How does a small protein grip a surface that is oily in one place and polar a few atoms away? That is the problem posed by this DUF982 domain-containing protein from Pseudomonadota. Its mostly helical site mixes aromatic rings and aliphatic side chains with hydroxyls and positive charges, and any polar group a binder covers needs a replacement for the water it loses.

The target: MNDRMFDSPVFIKNGNNFIQEIACLEDALEFLYEWPKPRRTPIYHTAVRACQHAFQSDYPLAFAKSAFEGFARSAKVLEELAVPPAWMTSRNSGHGGKVA

Our starting minibinder, 83 residues long: DDLRDELRKLAKKMSREDRKVFIDILINLLKVIAEAEDNGGESDDDADDLIFLLRLLKFIAKKNGAAKFKVFKRLKKMVKKVI

Co-folded model of the target and the binder:
Amino acid sequence: MNDRMFDSPVFIKNGNNFIQEIACLEDALEFLYEWPKPRRTPIYHTAVRACQHAFQSDYPLAFAKSAFEGFARSAKVLEELAVPPAWMTSRNSGHGGKVA
Amino acid sequence: DDLRDELRKLAKKMSREDRKVFIDILINLLKVIAEAEDNGGESDDDADDLIFLLRLLKFIAKKNGAAKFKVFKRLKKMVKKVI
Repeated sequence: MNDRMFDSPVFIKNGNNFIQEIACLEDALEFLYEWPKPRRTPIYHTAVRACQHAFQSDYPLAFAKSAFEGFARSAKVLEELAVPPAWMTSRNSGHGGKVA
Repeated sequence: DDLRDELRKLAKKMSREDRKVFIDILINLLKVIAEAEDNGGESDDDADDLIFLLRLLKFIAKKNGAAKFKVFKRLKKMVKKVI
């Protein structure tokens, strides 16, 4: 089982002024599986495939993270601040490890 | 189809797992291109999406020593037509 941590978390806008932290493959897959079906674009499917592949094998984690970021940007939910304040984040299982 | 032949040559250089990921991403790239053409062309969001998907495809090809294959010139050209 490979619930590997990203080298830095991906931050997702989750409502006004709230940021969700995606720190590992499990976080990313949970977010993707909850994404509404009518909004599942080709970019979405690419991110799912990349994250699933990295989860099932030692496929490069950076590839999966990059694919998830591309999805988040396309869906306009990517927070591009380097480190959001802690009060803005909604925590999942993985903390945002070292951002830098 | 010329593109199909180029893709076959590239696929021979890839591991089985990398081929599966590459083909899935390629299919999605082609879908985004087709959608951009159908919508009358350019959106900044579509351009970012297309460039990103190409980068992912080249990542996999580079992993397999195939980043300089002719197919990438073809794909880049197709992307430029809709940006």

Every structure and outcome here is computed, and none is measured in an experiment.

Two binder helices face the site. Helix 2 runs past target P42, T46, R49 and H53, helix 3 covers target I43, S66, A67 and G70, and both touch target F63. Each round makes substitutions in the template, the best design so far.

Is predicted binding worse or better with K63D?

Result: Worse. Binder K63, on helix 3, rests against target Y59 and P60, while the variant has no reliable placement on the target. Lysine can lay a long hydrocarbon stem across those rings, which a short, negative aspartate probably cannot replace.

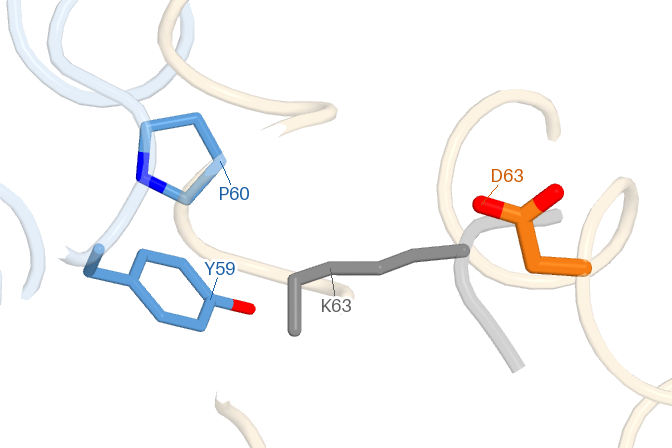
K63D overlaid on the template's pose near target Y59 and P60, with the old side chain gray, the new one orange and target residues blue. These views use one predicted model apiece and draw its polar contacts as dashes; a bond that most other predictions lack is treated as absent in the text.

What about V21A with N28H: gain, loss, or wash?

Result: A predicted loss. On helix 2, binder V21 touches target H53 and F63, and binder N28 hydrogen-bonds to target T46 and the backbone of P42. Alanine offers less nonpolar surface, and histidine may not fit those bonds. With the variant's pose uncertain, we cannot divide the blame.

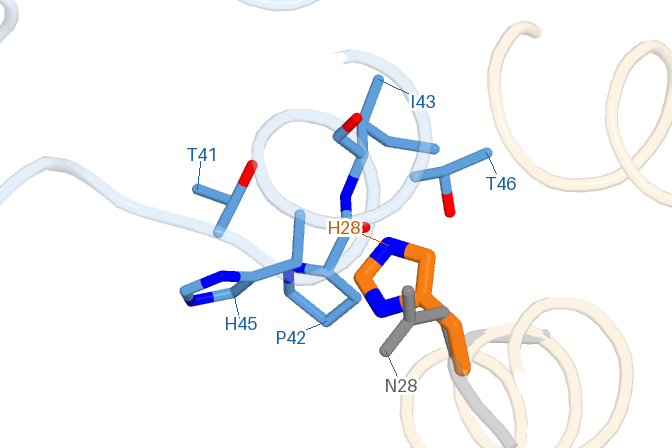
N28H overlaid on the template's pose near target P42 and T46.

Suppose we can afford only improvements. Does the trio L56F, F59L and K63R qualify?

Result: It doesn't; computed binding goes down. In the template, these helix 3 residues together cover target Y59, P60, F63 and A67. No dependable pose emerges for the variant. The substitutions preserve chemical class, which suggests that shape matters along this stretch.

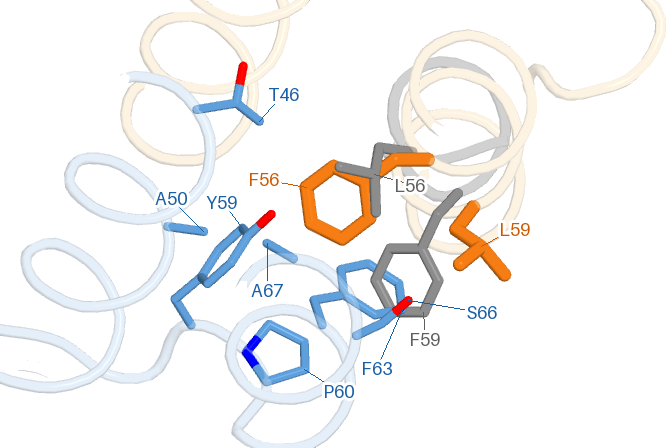
L56F and F59L beside target Y59, P60, F63 and A67.

Does the D49P variant hold the target more tightly?

Result: Seemingly not; its modelled grip loosens. Binder D49 lies against target I43 and hydrogen-bonds to target S74. Proline cannot make that side-chain bond and may distort helix 3, although the new complex is too uncertain to show this.

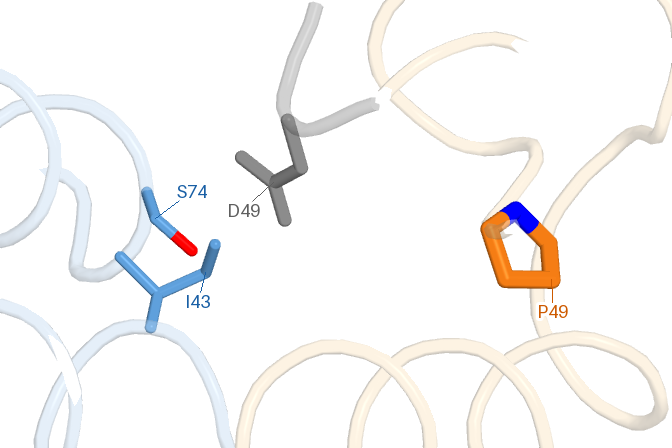
D49P overlaid on the template's pose near target I43 and S74.

Do D49E and K63Q together reduce affinity?

Result: Yes, predicted affinity falls. Glutamate keeps binder D49's charge, but its extra carbon may misalign the bond to target S74. Glutamine shortens and neutralizes the side chain beside target Y59 and P60. Either could matter, and there is no trustworthy pose to consult.

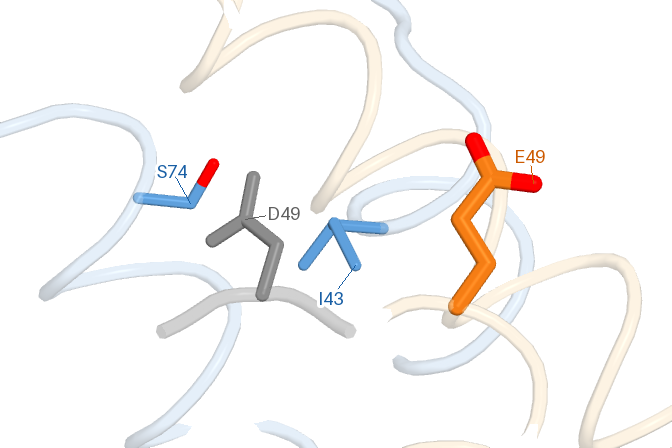
D49E overlaid on the template's pose beside target I43 and S74.

Would N28W, K31Y and K63H be worth keeping as a set?

Result: No, expected binding declines. Binder K31, on helix 2, only grazes target P42, but binder N28 bonds to target P42 and T46, and binder K63 leans on target Y59 and P60. The variant's placement is unresolved. Three new rings may fit poorly, and tryptophan is unlikely to reproduce a small amide's bonds.

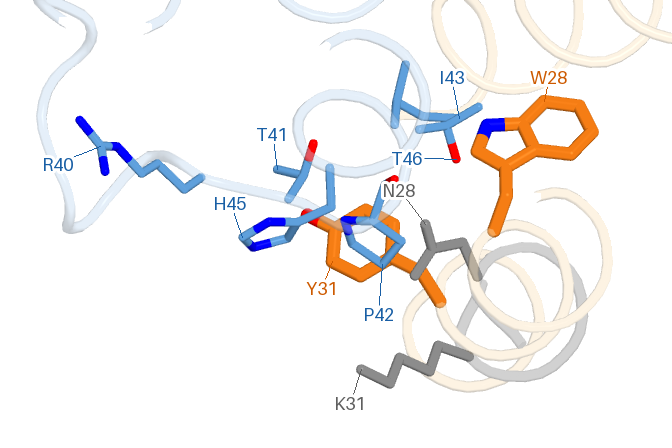
N28W and K31Y overlaid on the template's pose around target P42, H45 and T46.

Is binding worse or better with D24P, K80R and K81R?

Result: Worse, by prediction, with no settled pose. Binder D24 forms a salt bridge with target R49, whereas binder K80 and K81, on helix 4, have no consistent target contact. Proline is the natural suspect, since it removes the charge and may bend helix 2, but this round does not isolate it.

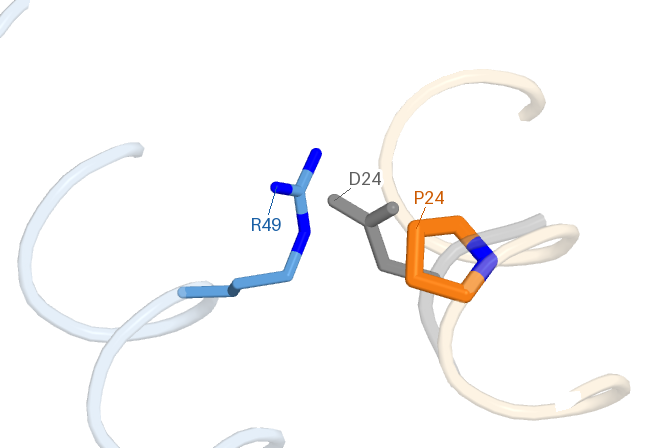
D24P beside target R49.

A quick check on E17S with L53S: gain, loss, or wash?

Result: A computed loss. Binder E17, on helix 2, touches target H53, and binder L53, on helix 3, sits against target I43 and T46. We cannot read the new contacts reliably, but two small serines would probably leave both patches less covered.

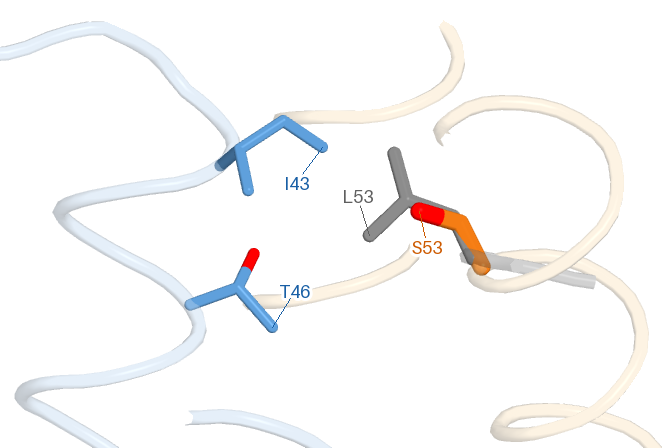
L53S overlaid on the template's pose near target I43 and T46.

If only tighter binders make the cut, does F52Q with L53F qualify?

Result: It doesn't; predicted binding drops. Binder F52 lies over target S66, A67 and G70, next to binder L53 on helix 3. One position turns polar while its neighbor grows bulkier, and no convincing pose results. This pair alone cannot tell us which change costs more.

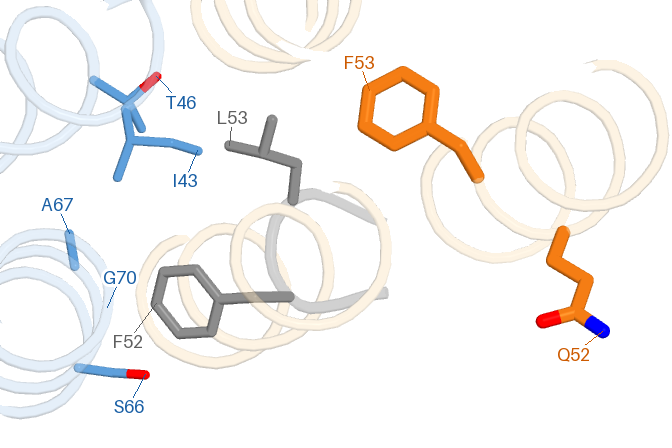
F52Q and L53F overlaid on the template's pose near target I43, T46, S66 and G70.

Does L53K tighten the binder's hold?

Result: Seemingly not; the predicted hold weakens. Binder L53 gives target I43 and T46 a nonpolar partner, and the lysine variant finds no clear placement. Burying a charge there is probably costly. Serine and phenylalanine also appear in losing variants, consistent with a need for leucine's size as well as its oiliness. The starting design remains the template.

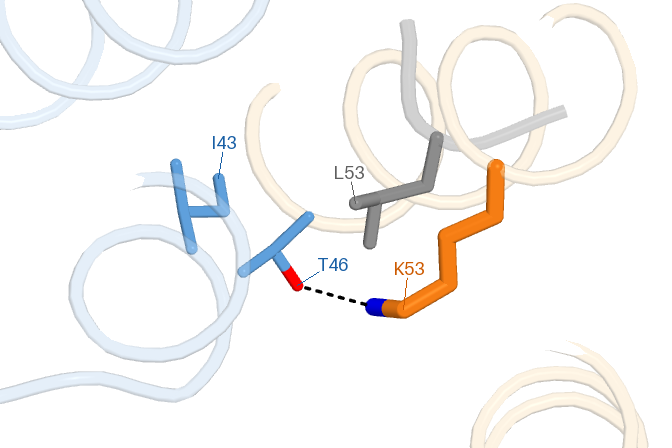
L53K beside target I43 and T46.

Does combining D46Y with F52Q reduce affinity?

Result: No, it raises predicted affinity greatly, and this becomes the template. Where binder F52 simply covers target S66, A67 and G70, Q52 hydrogen-bonds to both the side chain and backbone of target S66 and touches target I43 and G70. An amide appears to suit this partly polar patch, which casts suspicion on L53F in the earlier pairing. Binder position 46, on helix 3, makes no lasting target contact before or after, but it may act indirectly, so the credit belongs to the pair.

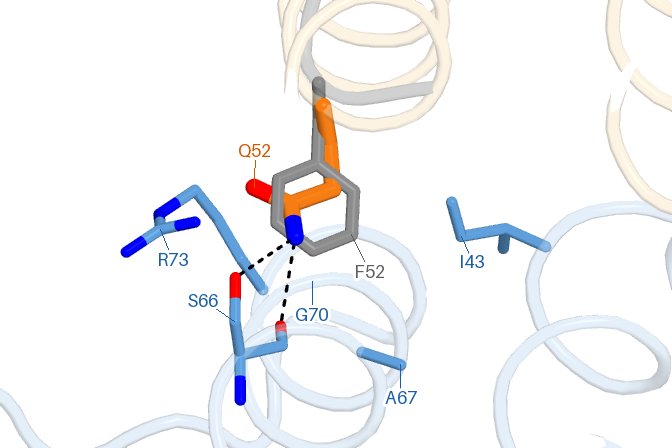
F52Q among target I43, S66, A67 and G70.

Would K31E be worth adopting?

Result: No, modelled binding declines sharply. In the current template, binder K31 rests on target P42; with glutamate, the complex loses its well-defined pose. The shorter stem or the reversed charge on an already acidic helix face may be responsible, though one contact hardly explains so large a fall.

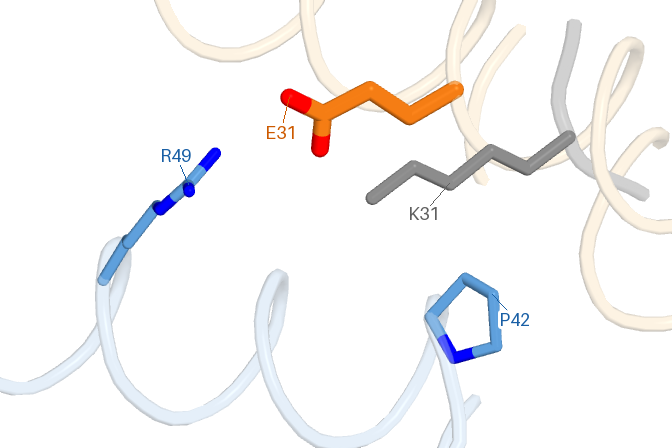
K31E with target P42 and R49.

Is binding worse or better with D48S?

Result: Better in the prediction, and S48 joins the template. At this helix 3 position, aspartate and serine alike only brush target R73. Elsewhere, binder D18 switches its hydrogen bond from target Y59 to H53, which binder E17 releases. Binder V21 gains contact with target R49, and binder F59 with target Y59. Removing an acid from a run of aspartates might ease repulsion within the binder, but the local contacts do not explain the gain.

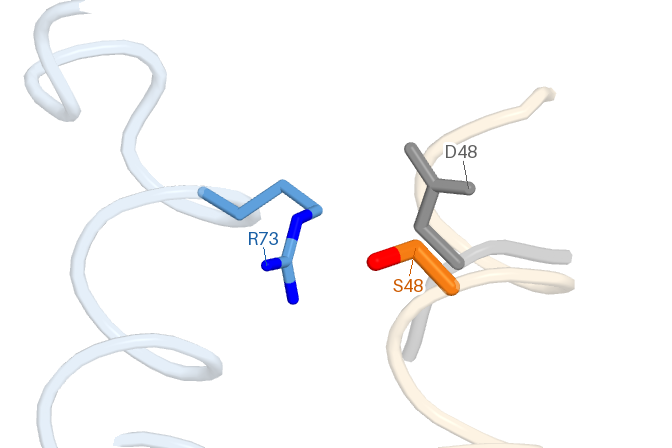
D48S beside target R73.

Take A47I with F59L: gain, loss, or wash?

Result: A predicted loss, so the template stands. Binder position 47, on helix 3, has no regular target partner in either form. Binder F59 spans target Y59, P60 and F63, whereas leucine only skims target F63 and S66. Among other shifts, binder Q52 loses a hydrogen bond to target S66. The missing aromatic surface is a plausible cause, though untested alone.

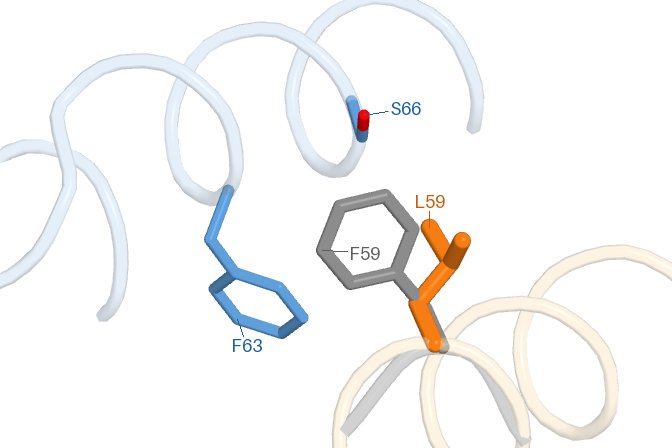
F59L near target F63 and S66, with the old binder overlaid on the new pose.

On a budget that covers only gains, do N28D, D45Q and K80R together qualify?

Result: They do; computed binding goes up, and all three enter the template. Binder D28 gives up asparagine's bond to the backbone of target P42, but still touches that residue, keeps the bond to target T46 and adds a salt bridge to target R49. Unlike histidine or tryptophan, aspartate preserves asparagine's size, and it brings a complementary charge. On helix 3, binder Q45 trades a salt bridge with target K76 for hydrogen bonds to the side chain and backbone of target S74. Binder position 80 still lacks a steady contact. Both interface changes look useful, but neither is isolated.

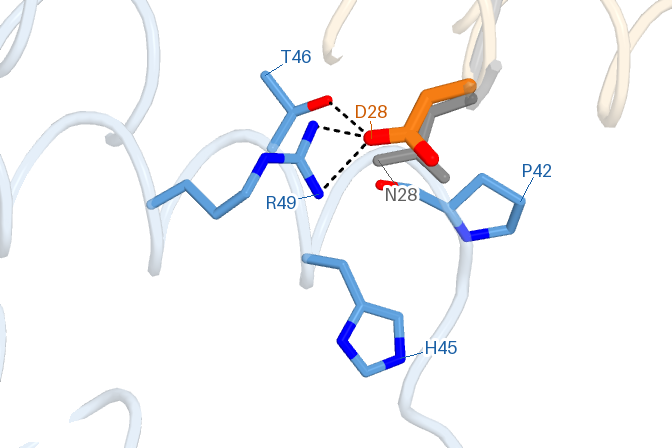
N28D among target P42, T46 and R49.

Does a variant with V21F, D24P and F59L hold on more tightly?

Result: Seemingly not; its predicted grip loosens greatly. Binder F21 adds target R49, A50 and H53 to valine's partners, target Y59 and F63. Binder P24, however, only touches target R49, losing the salt bridge and backbone hydrogen bond, and binder L59 keeps target F63 but loses A62. Wider contact at one position apparently cannot offset those losses, and the larger ring may itself crowd the site.

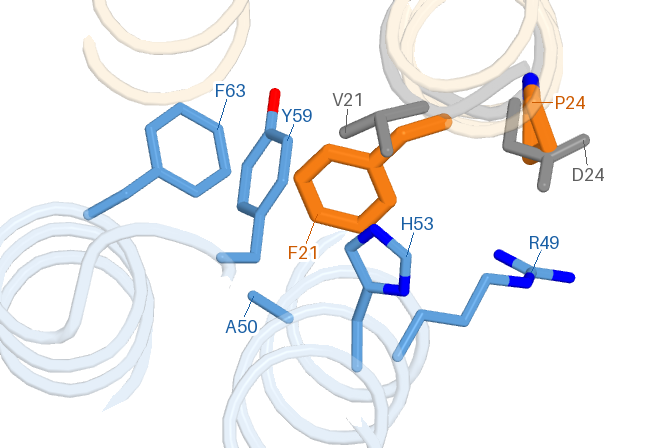
V21F and D24P near target R49, H53, Y59 and F63.

Does L56I reduce the binder's affinity?

Result: Yes, predicted affinity falls steeply, and the template keeps leucine. Binder L56 fits against target F63, S66 and A67; isoleucine retains F63 and A67 but exchanges S66 for target T46. Some contacts form elsewhere, while binder D24 loses its packing against target R49, and binder D49 against target I43. The two side chains are isomers, so shape is the likely issue: isoleucine branches nearer the backbone and is less comfortable in a helix.

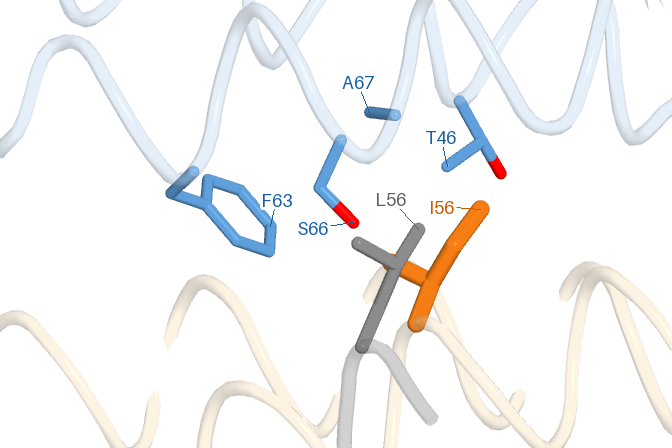
L56I among target T46, F63, S66 and A67.

Would L56I be worth keeping if K58R came with it?

Result: No, expected binding again falls far below the template's. Binder I56 touches target F63 and A67 and once more lacks leucine's contact with target S66. Binder position 58, also on helix 3, has no stable target contact as lysine or arginine, and the added substitution brings no rescue.

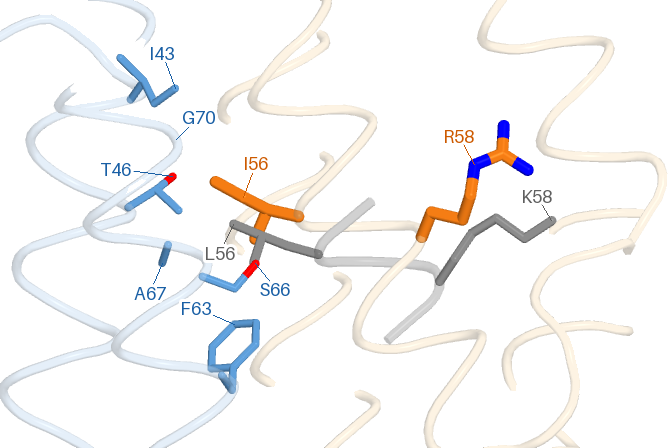
L56I and K58R with target F63, S66 and A67.

The best design overall carries N28D, D45Q, D46Y, D48S, F52Q and K80R. Its interface is modelled with confidence, and it is predicted to bind far better than the start.

Its sequence: DDLRDELRKLAKKMSREDRKVFIDILIDLLKVIAEAEDNGGESDQYASDLIQLLRLLKFIAKKNGAAKFKVFKRLKKMVRKVI

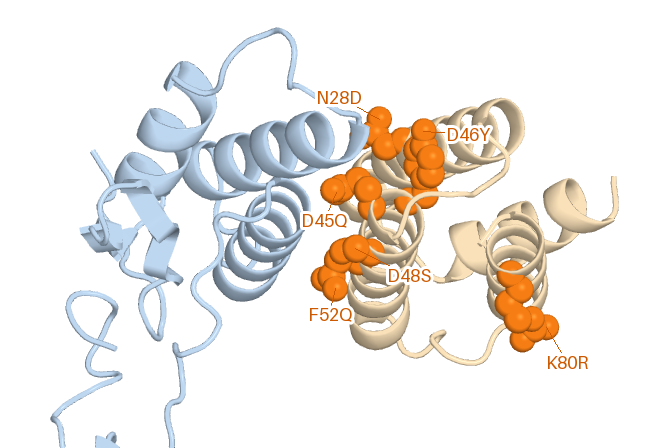
The final complex, with the target pale blue, the binder pale orange and side chains that differ from the start as orange spheres.

So what does this target want? The predictions favor a closely fitted nonpolar center: binder V21, I25, L56, F59 and I60 around target F63, with binder L53 against target I43 and T46. Single substitutions support leucine at binder positions 53 and 56, while the case for phenylalanine at 59 rests on combined changes.

Around that center, they favor matched polar groups. Binder aspartates 24 and 28 pair with target R49, and binder Q45 and D49 hydrogen-bond to target S74. Glutamine at binder position 52, adopted together with Y46, bonds first to target S66 and, in the final design, to target R73. Binder lysines 31 and 63 rest on target P42 and P60 respectively, and serine is preferred to aspartate at binder position 48.

The predictions argue against proline in the binder's contact helices, acids in place of those two lysines, and a charge at position 53. They also discourage treating hydrophobic side chains as interchangeable, since even isoleucine for leucine at binder position 56 carries a large modelled cost.